# Substitutions in a minibinder against SoxZ

The target was the sulfur oxidation protein SoxZ from Campylobacterota, or possibly one domain of it.

Target sequence: MAKMKIKAKEKGGVVKVKAMFTSLMADKEESIKKGIKPEYIKYIVAKVNDAVVFEVSTSGFMSENPLVKFKFNGKSGDEITFTTIDNNEKTETGSEKIK

Starting binder sequence: SKESNEFTATVKELGLRKITLRVNGQEDAKVTASRYIRPDGEKKPELLETKIVDAKKGSVPFVFVFDIKKPATVTLKAEID

Predicted starting complex, target first:
Amino acid sequence: MAKMKIKAKEKGGVVKVKAMFTSLMADKEESIKKGIKPEYIKYIVAKVNDAVVFEVSTSGFMSENPLVKFKFNGKSGDEITFTTIDNNEKTETGSEKIK
Amino acid sequence: SKESNEFTATVKELGLRKITLRVNGQEDAKVTASRYIRPDGEKKPELLETKIVDAKKGSVPFVFVFDIKKPATVTLKAEID
């Protein structure tokens, strides 16, 4: 189960975003021995008003507790929505109002 | 106004690791892309690379490869000017 902590604040038409992602991941070595895929986040996308404002992917490695920071032109009151995809194609979404 | 993107993650798996950061480009803009590494036990990150490329309209991928010799925290930055 992934957890998202999102902070987004606008000042002067610029939104600063900080998001932290925590996932429970099986031990990679034990998972391989058992023939199961370890869970890790491989894709993170953020959207505001259906426009992508941040996007990152990783290829085939575990990223523990990723931290995302970005700035984009936007306004308080709009909603930012994050979607993550893990290596088992499980998606998670979370949203926060821009302050 | 400038846009910027930063991704930080702890990597404990050794060897070559690839991260793709996508930036929404604008015609005639420049993107400054940097990558940093801070091996566990170090206080300050080390800048490994900075490159400046011309952006184009649409989603532009920036591929970063890290050779992880010991567990480390990596940071990628992309700034659009």

All structures and binding effects described here were computed, and none was measured.

## The binder's strands and connecting loop

Mutant 1 changed the binder from E to D at position 6 and L to H at position 21. Next to the starting design, it was predicted to bind worse. D6 kept the backbone hydrogen bond and packing with target K69. L21 had rested against target F54 and V56, which H21 only grazed. Histidine probably suited that hydrophobic patch poorly, although the substitutions were not tested separately.

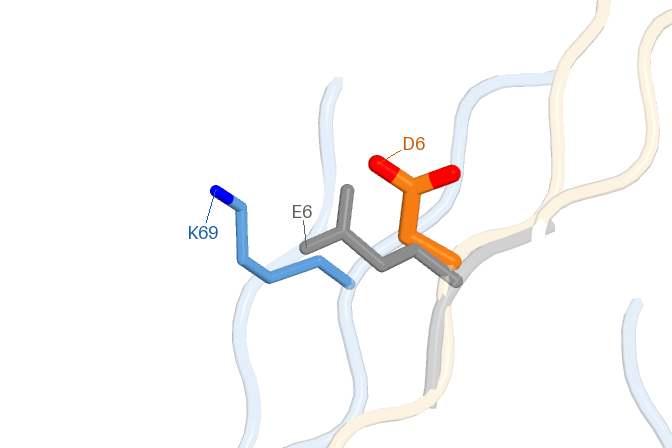
E to D at position 6 beside target K69, with the old side chain gray, the new one orange and target residues blue. In every panel, a dashed line is a polar contact in that particular model; the text goes by what most predictions agree on, which may be fewer bonds.

Mutant 2 combined E to D at position 6, F to T at position 7 and T to I at position 8. Of the two designs, the running best was by far the better predicted binder. The mutant could not be placed reliably on the target. F7 had lain against target V56, P66 and V68, and a small, polar threonine may have left them uncovered.

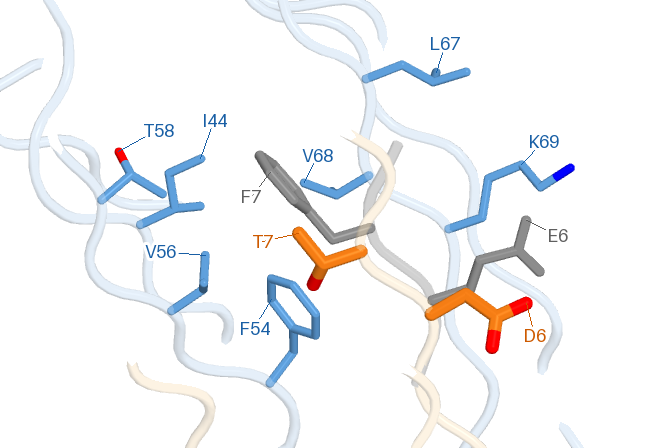
F to T at position 7 and E to D at position 6, with target F54, V56, V68 and K69.

Mutant 3 carried A to L at position 9, E to Q at position 13 and L to D at position 21. Our model estimated that these greatly diminished binding, and it gave no trustworthy bound structure. A carboxylate in place of L21, beside target F54 and V56, was a plausible cause, but the other substitutions could have contributed.

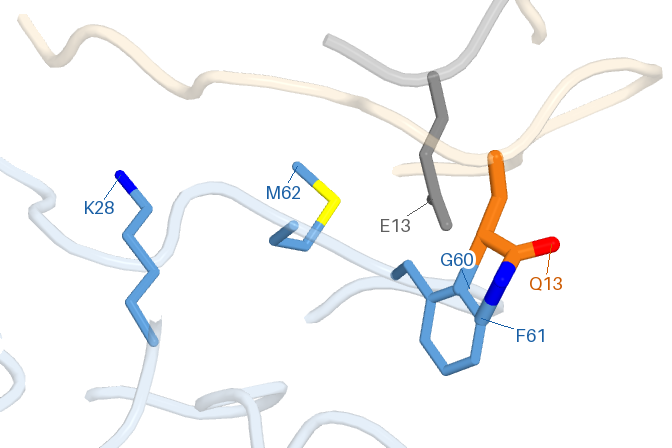
E to Q at position 13, with target K28, F61 and M62.

Mutant 4 changed A to V at position 9, after which the predicted affinity was higher. Alanine had scarcely reached target S63 and P66, whereas valine packed against both. Its extra methyl groups apparently filled a small space along this target loop. The mutant became the running best, and V9 was carried forward.

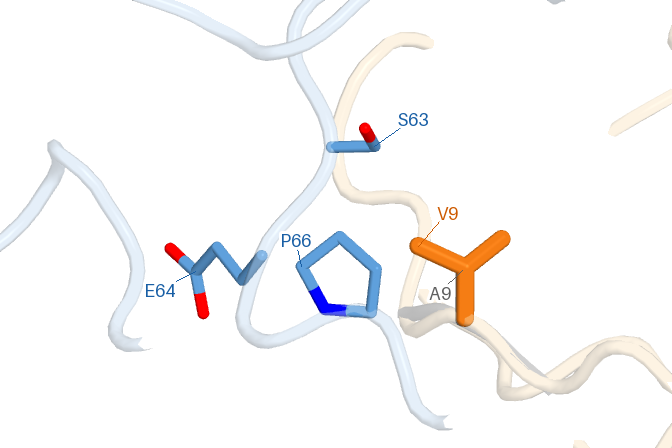
A to V at position 9, with target S63, E64 and P66.

Mutant 5 changed T to I at position 8. Next to the running best, it was predicted to bind worse. Both residues packed against target L67 and hydrogen-bonded to its backbone, and binder E13 even gained a salt bridge to target K28. The contacts did not explain the decline.

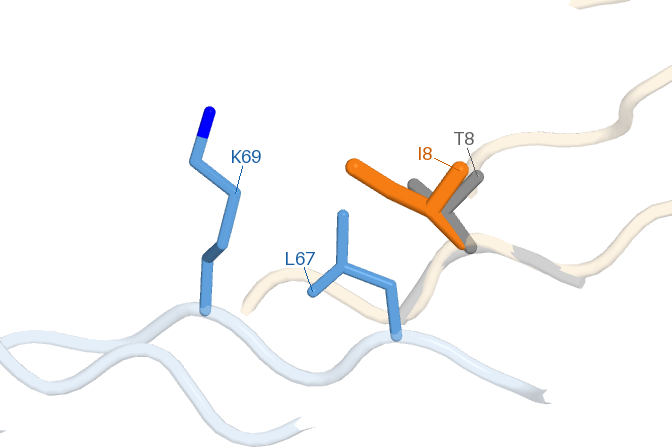
T to I at position 8, with target L67 and K69.

## The N-terminus and the target's hydrophobic face

Mutant 6 changed K to L at position 2. Between it and the running best, the prediction strongly favored the running best. Lysine had only brushed target K71 and N73, and leucine was similarly marginal at K71 and F72. Binder K12 lost its salt bridge to target E64, but the local contacts offered little reason for so large a drop.

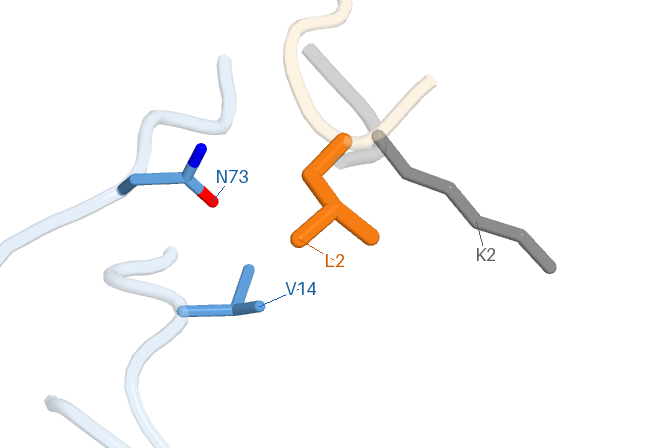
K to L at position 2, with target V14 and N73.

Mutant 7 paired E to H at position 3 with L to R at position 21. Our model estimated that binding fell sharply. H3 came closer to target N73, but R21 gave up the leucine's packing against target F54 and V56. Hydrogen bonds from binder K18 to target S59 and binder N24 to target V52 also disappeared. The result again suggested that position 21 needed a nonpolar side chain.

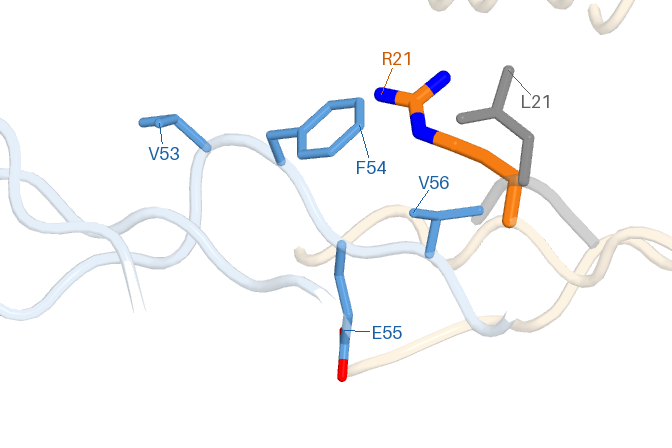
L to R at position 21, with target F54, E55 and V56.

Mutant 8 carried S to E at position 4, F to L at position 7 and T to L at position 20. After these substitutions, the computed affinity was lower. E4 added a salt bridge to target K71, and L20 kept the backbone bond to target S57. However, F7 had spanned target F54, V56, P66 and V68, while L7 reached only V56. Binder T10 also lost its backbone bond to target E64. The reduced packing may have outweighed the new charge pair.

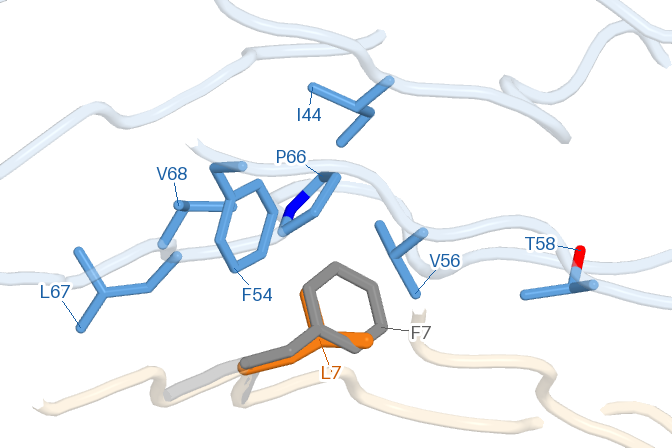
F to L at position 7, with target F54, V56, P66 and V68.

## Backbone pairing and the target loop around F61

Mutant 9 combined T to P at position 8 with E to W at position 13. Compared with the running best, it was predicted to bind far worse, and its placement was uncertain. T8 had paired with the backbone of target L67, and E13 had hydrogen-bonded to that of target M62. Proline lacks an amide hydrogen and could have broken the strand pairing, though the bulky tryptophan may also have interfered.

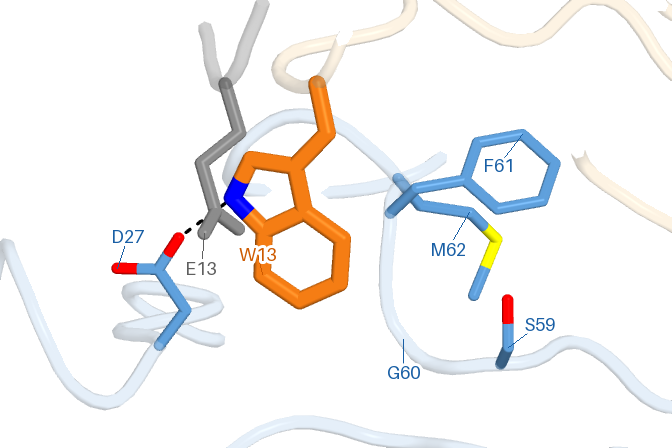
E to W at position 13, with target D27, F61 and M62.

Mutant 10 changed only T to L at position 20. Neither it nor the running best was clearly the better predicted binder, so T20 stayed. The backbone bond to target S57 persisted, although binder N24 lost its hydrogen bond to target V52. This tolerance pointed to position 7 or 4 as the source of mutant 8's decline.

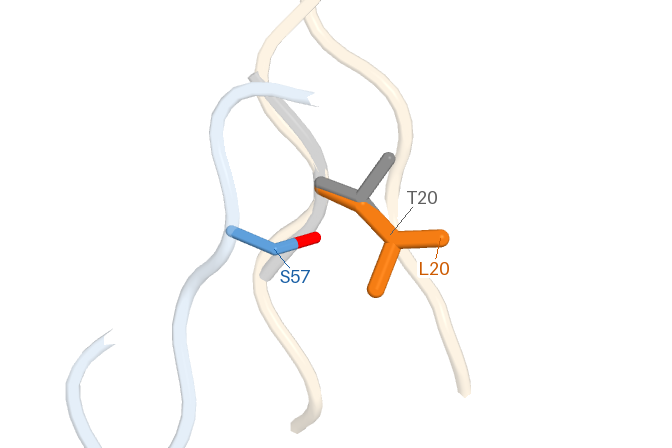
T to L at position 20, with target S57.

Mutant 11 carried T to D at position 10, R to Y at position 17 and I to L at position 19. Our model estimated that the combination diminished binding. D10 gained a hydrogen bond to target N65, and Y17 reached target M62 as well as F61. Yet binder positions 11 and 19 stopped packing against F61, and binder K12 let go of target E64. A looser fit around this loop may have cost more than the additions supplied.

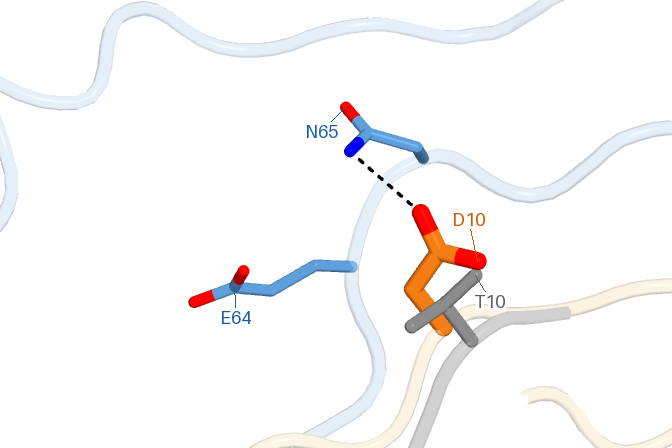
T to D at position 10, with target E64 and N65.

Mutant 12 paired E to Q at position 3 with I to L at position 19. Afterward, the predicted affinity was higher. Position 3 remained peripheral, and here L19 preserved the isoleucine's contacts with target T58 and F61. The salt bridge from binder K12 to target E64 was lost. These contacts did not reveal which substitution helped, and both entered the running best.

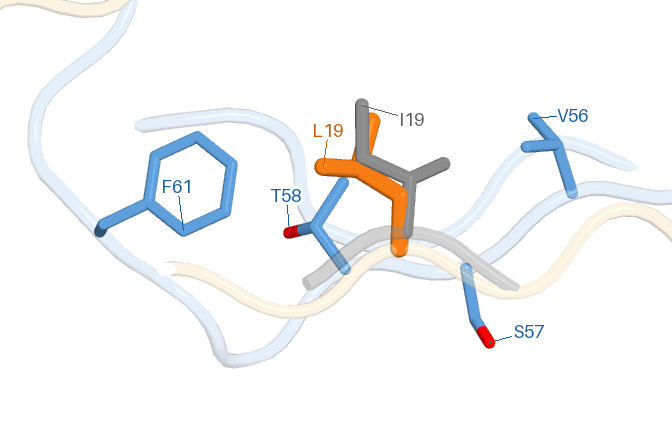
I to L at position 19, with target V56, T58 and F61.

Mutant 13 changed K to E at position 18. Next to the new running best, it was expected to bind worse. Backbone pairing with target S59 survived, but a further hydrogen bond to that serine did not. Binder K12 regained its salt bridge to target E64 while losing its backbone bond to target M62, and binder T10 no longer packed against E64. The binder seemed to sit less well along the loop.

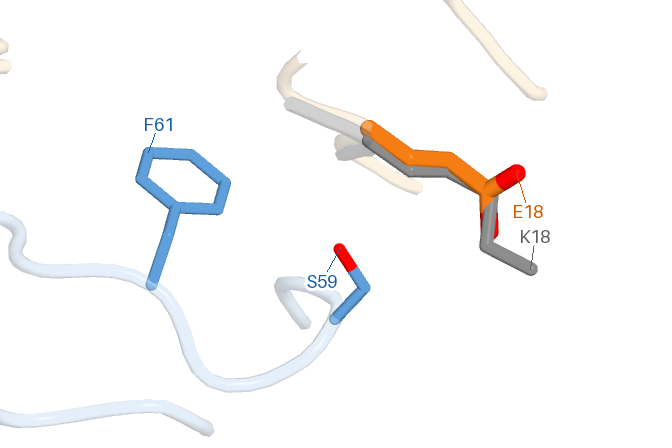
K to E at position 18, with target S59 and F61.

Mutant 14 combined E to Q at position 6, K to L at position 12 and K to E at position 18. Of the running best and this mutant, the better predicted binder was the mutant. Q6 kept the contacts with target K69, and this time E18 retained the hydrogen bonding to target S59. L12 held the backbone bond to target M62 and packed against S63 in addition to M62 and E64. Since E18 alone had been unfavorable, the gain probably involved L12, Q6 or both. All three were carried forward.

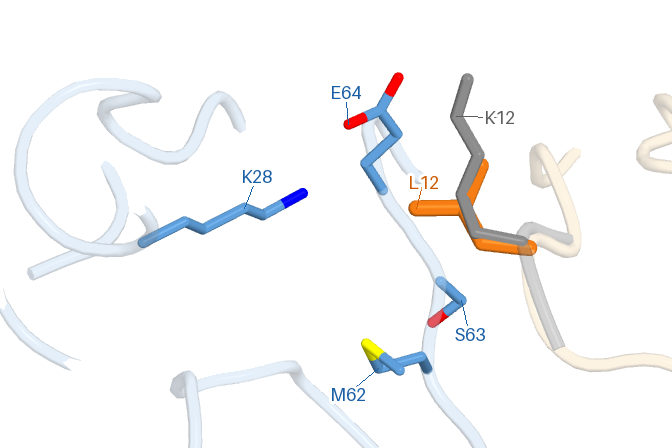
K to L at position 12, with target M62, S63 and E64.

## The first strand's side chains and the adjoining loop

Mutant 15 carried V to Q at position 9, V to F at position 11 and E to M at position 13. Our model estimated a large loss of binding and found no dependable complex. V9 had packed against target P66, V11 against target F61, and E13 against target F61 and M62. Added polarity, crowding or the loss of the glutamate's hydrogen bond could each have disturbed that fit.

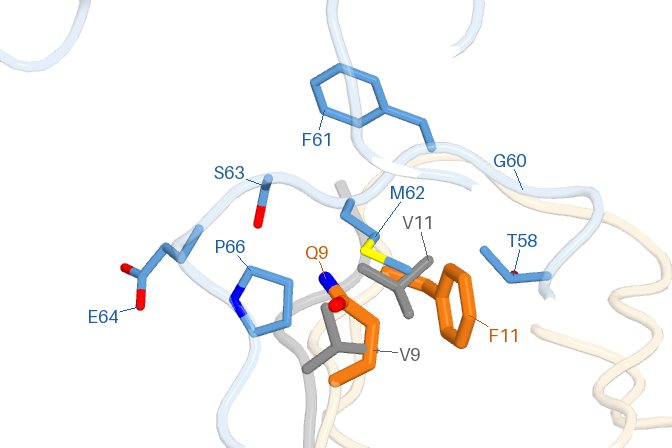
V to Q at position 9 and V to F at position 11, with target F61, M62, S63 and P66.

Mutant 16 paired F to W at position 7 with L to P at position 12. After these substitutions, the modelled affinity was far lower, and no bound arrangement was convincing. Tryptophan may have been too large for the space F7 occupied among target I44, F54, V56, P66 and V68. Proline may equally have disrupted the backbone bond to target M62.

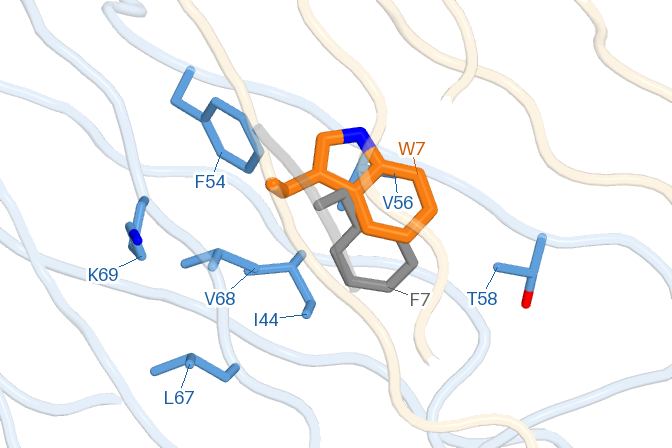
F to W at position 7, with target I44, F54, V56 and V68.

## The whole interface

The best design overall was mutant 14, which was predicted to bind far better than the start. It had acquired Q3, Q6, V9, L12, E18 and L19.

Final binder sequence: SKQSNQFTVTVLELGLRELTLRVNGQEDAKVTASRYIRPDGEKKPELLETKIVDAKKGSVPFVFVFDIKKPATVTLKAEID

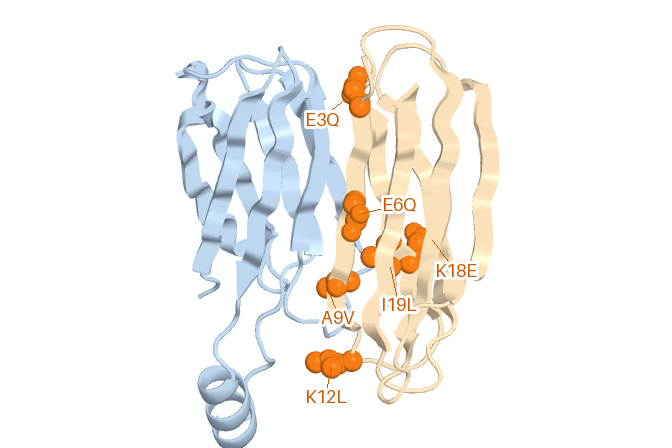
The final complex, with the target pale blue, the binder pale orange and side chains that differ from the start as orange spheres.

The predictions favored a binder that paired its backbone with the target's. Binder positions 4, 6, 8, 10 and 12 bonded to target K71, K69, L67, E64 and M62, while positions 18, 20 and 22 bonded to target S59, S57 and E55.

Between those bonds, they favored hydrophobic side chains of fitting size: phenylalanine at 7 and leucine at 21 against target F54 and V56, valine at 9 against target P66, and valine at 11 and leucine at 19 against target F61. Leucine at 12 belonged to a favorable combination, and position 20 accepted threonine or leucine. Only V9 was shown to help on its own.

The predictions disfavored leucine at 2, isoleucine at 8 and glutamate at 18 when introduced alone. With less certainty, because the substitutions came in groups, they argued against polar or charged residues at 21, smaller or larger replacements for F7, and proline at the backbone-pairing positions. New salt bridges did not reliably raise predicted affinity, which appeared to depend more on intact backbone pairing and close nonpolar packing.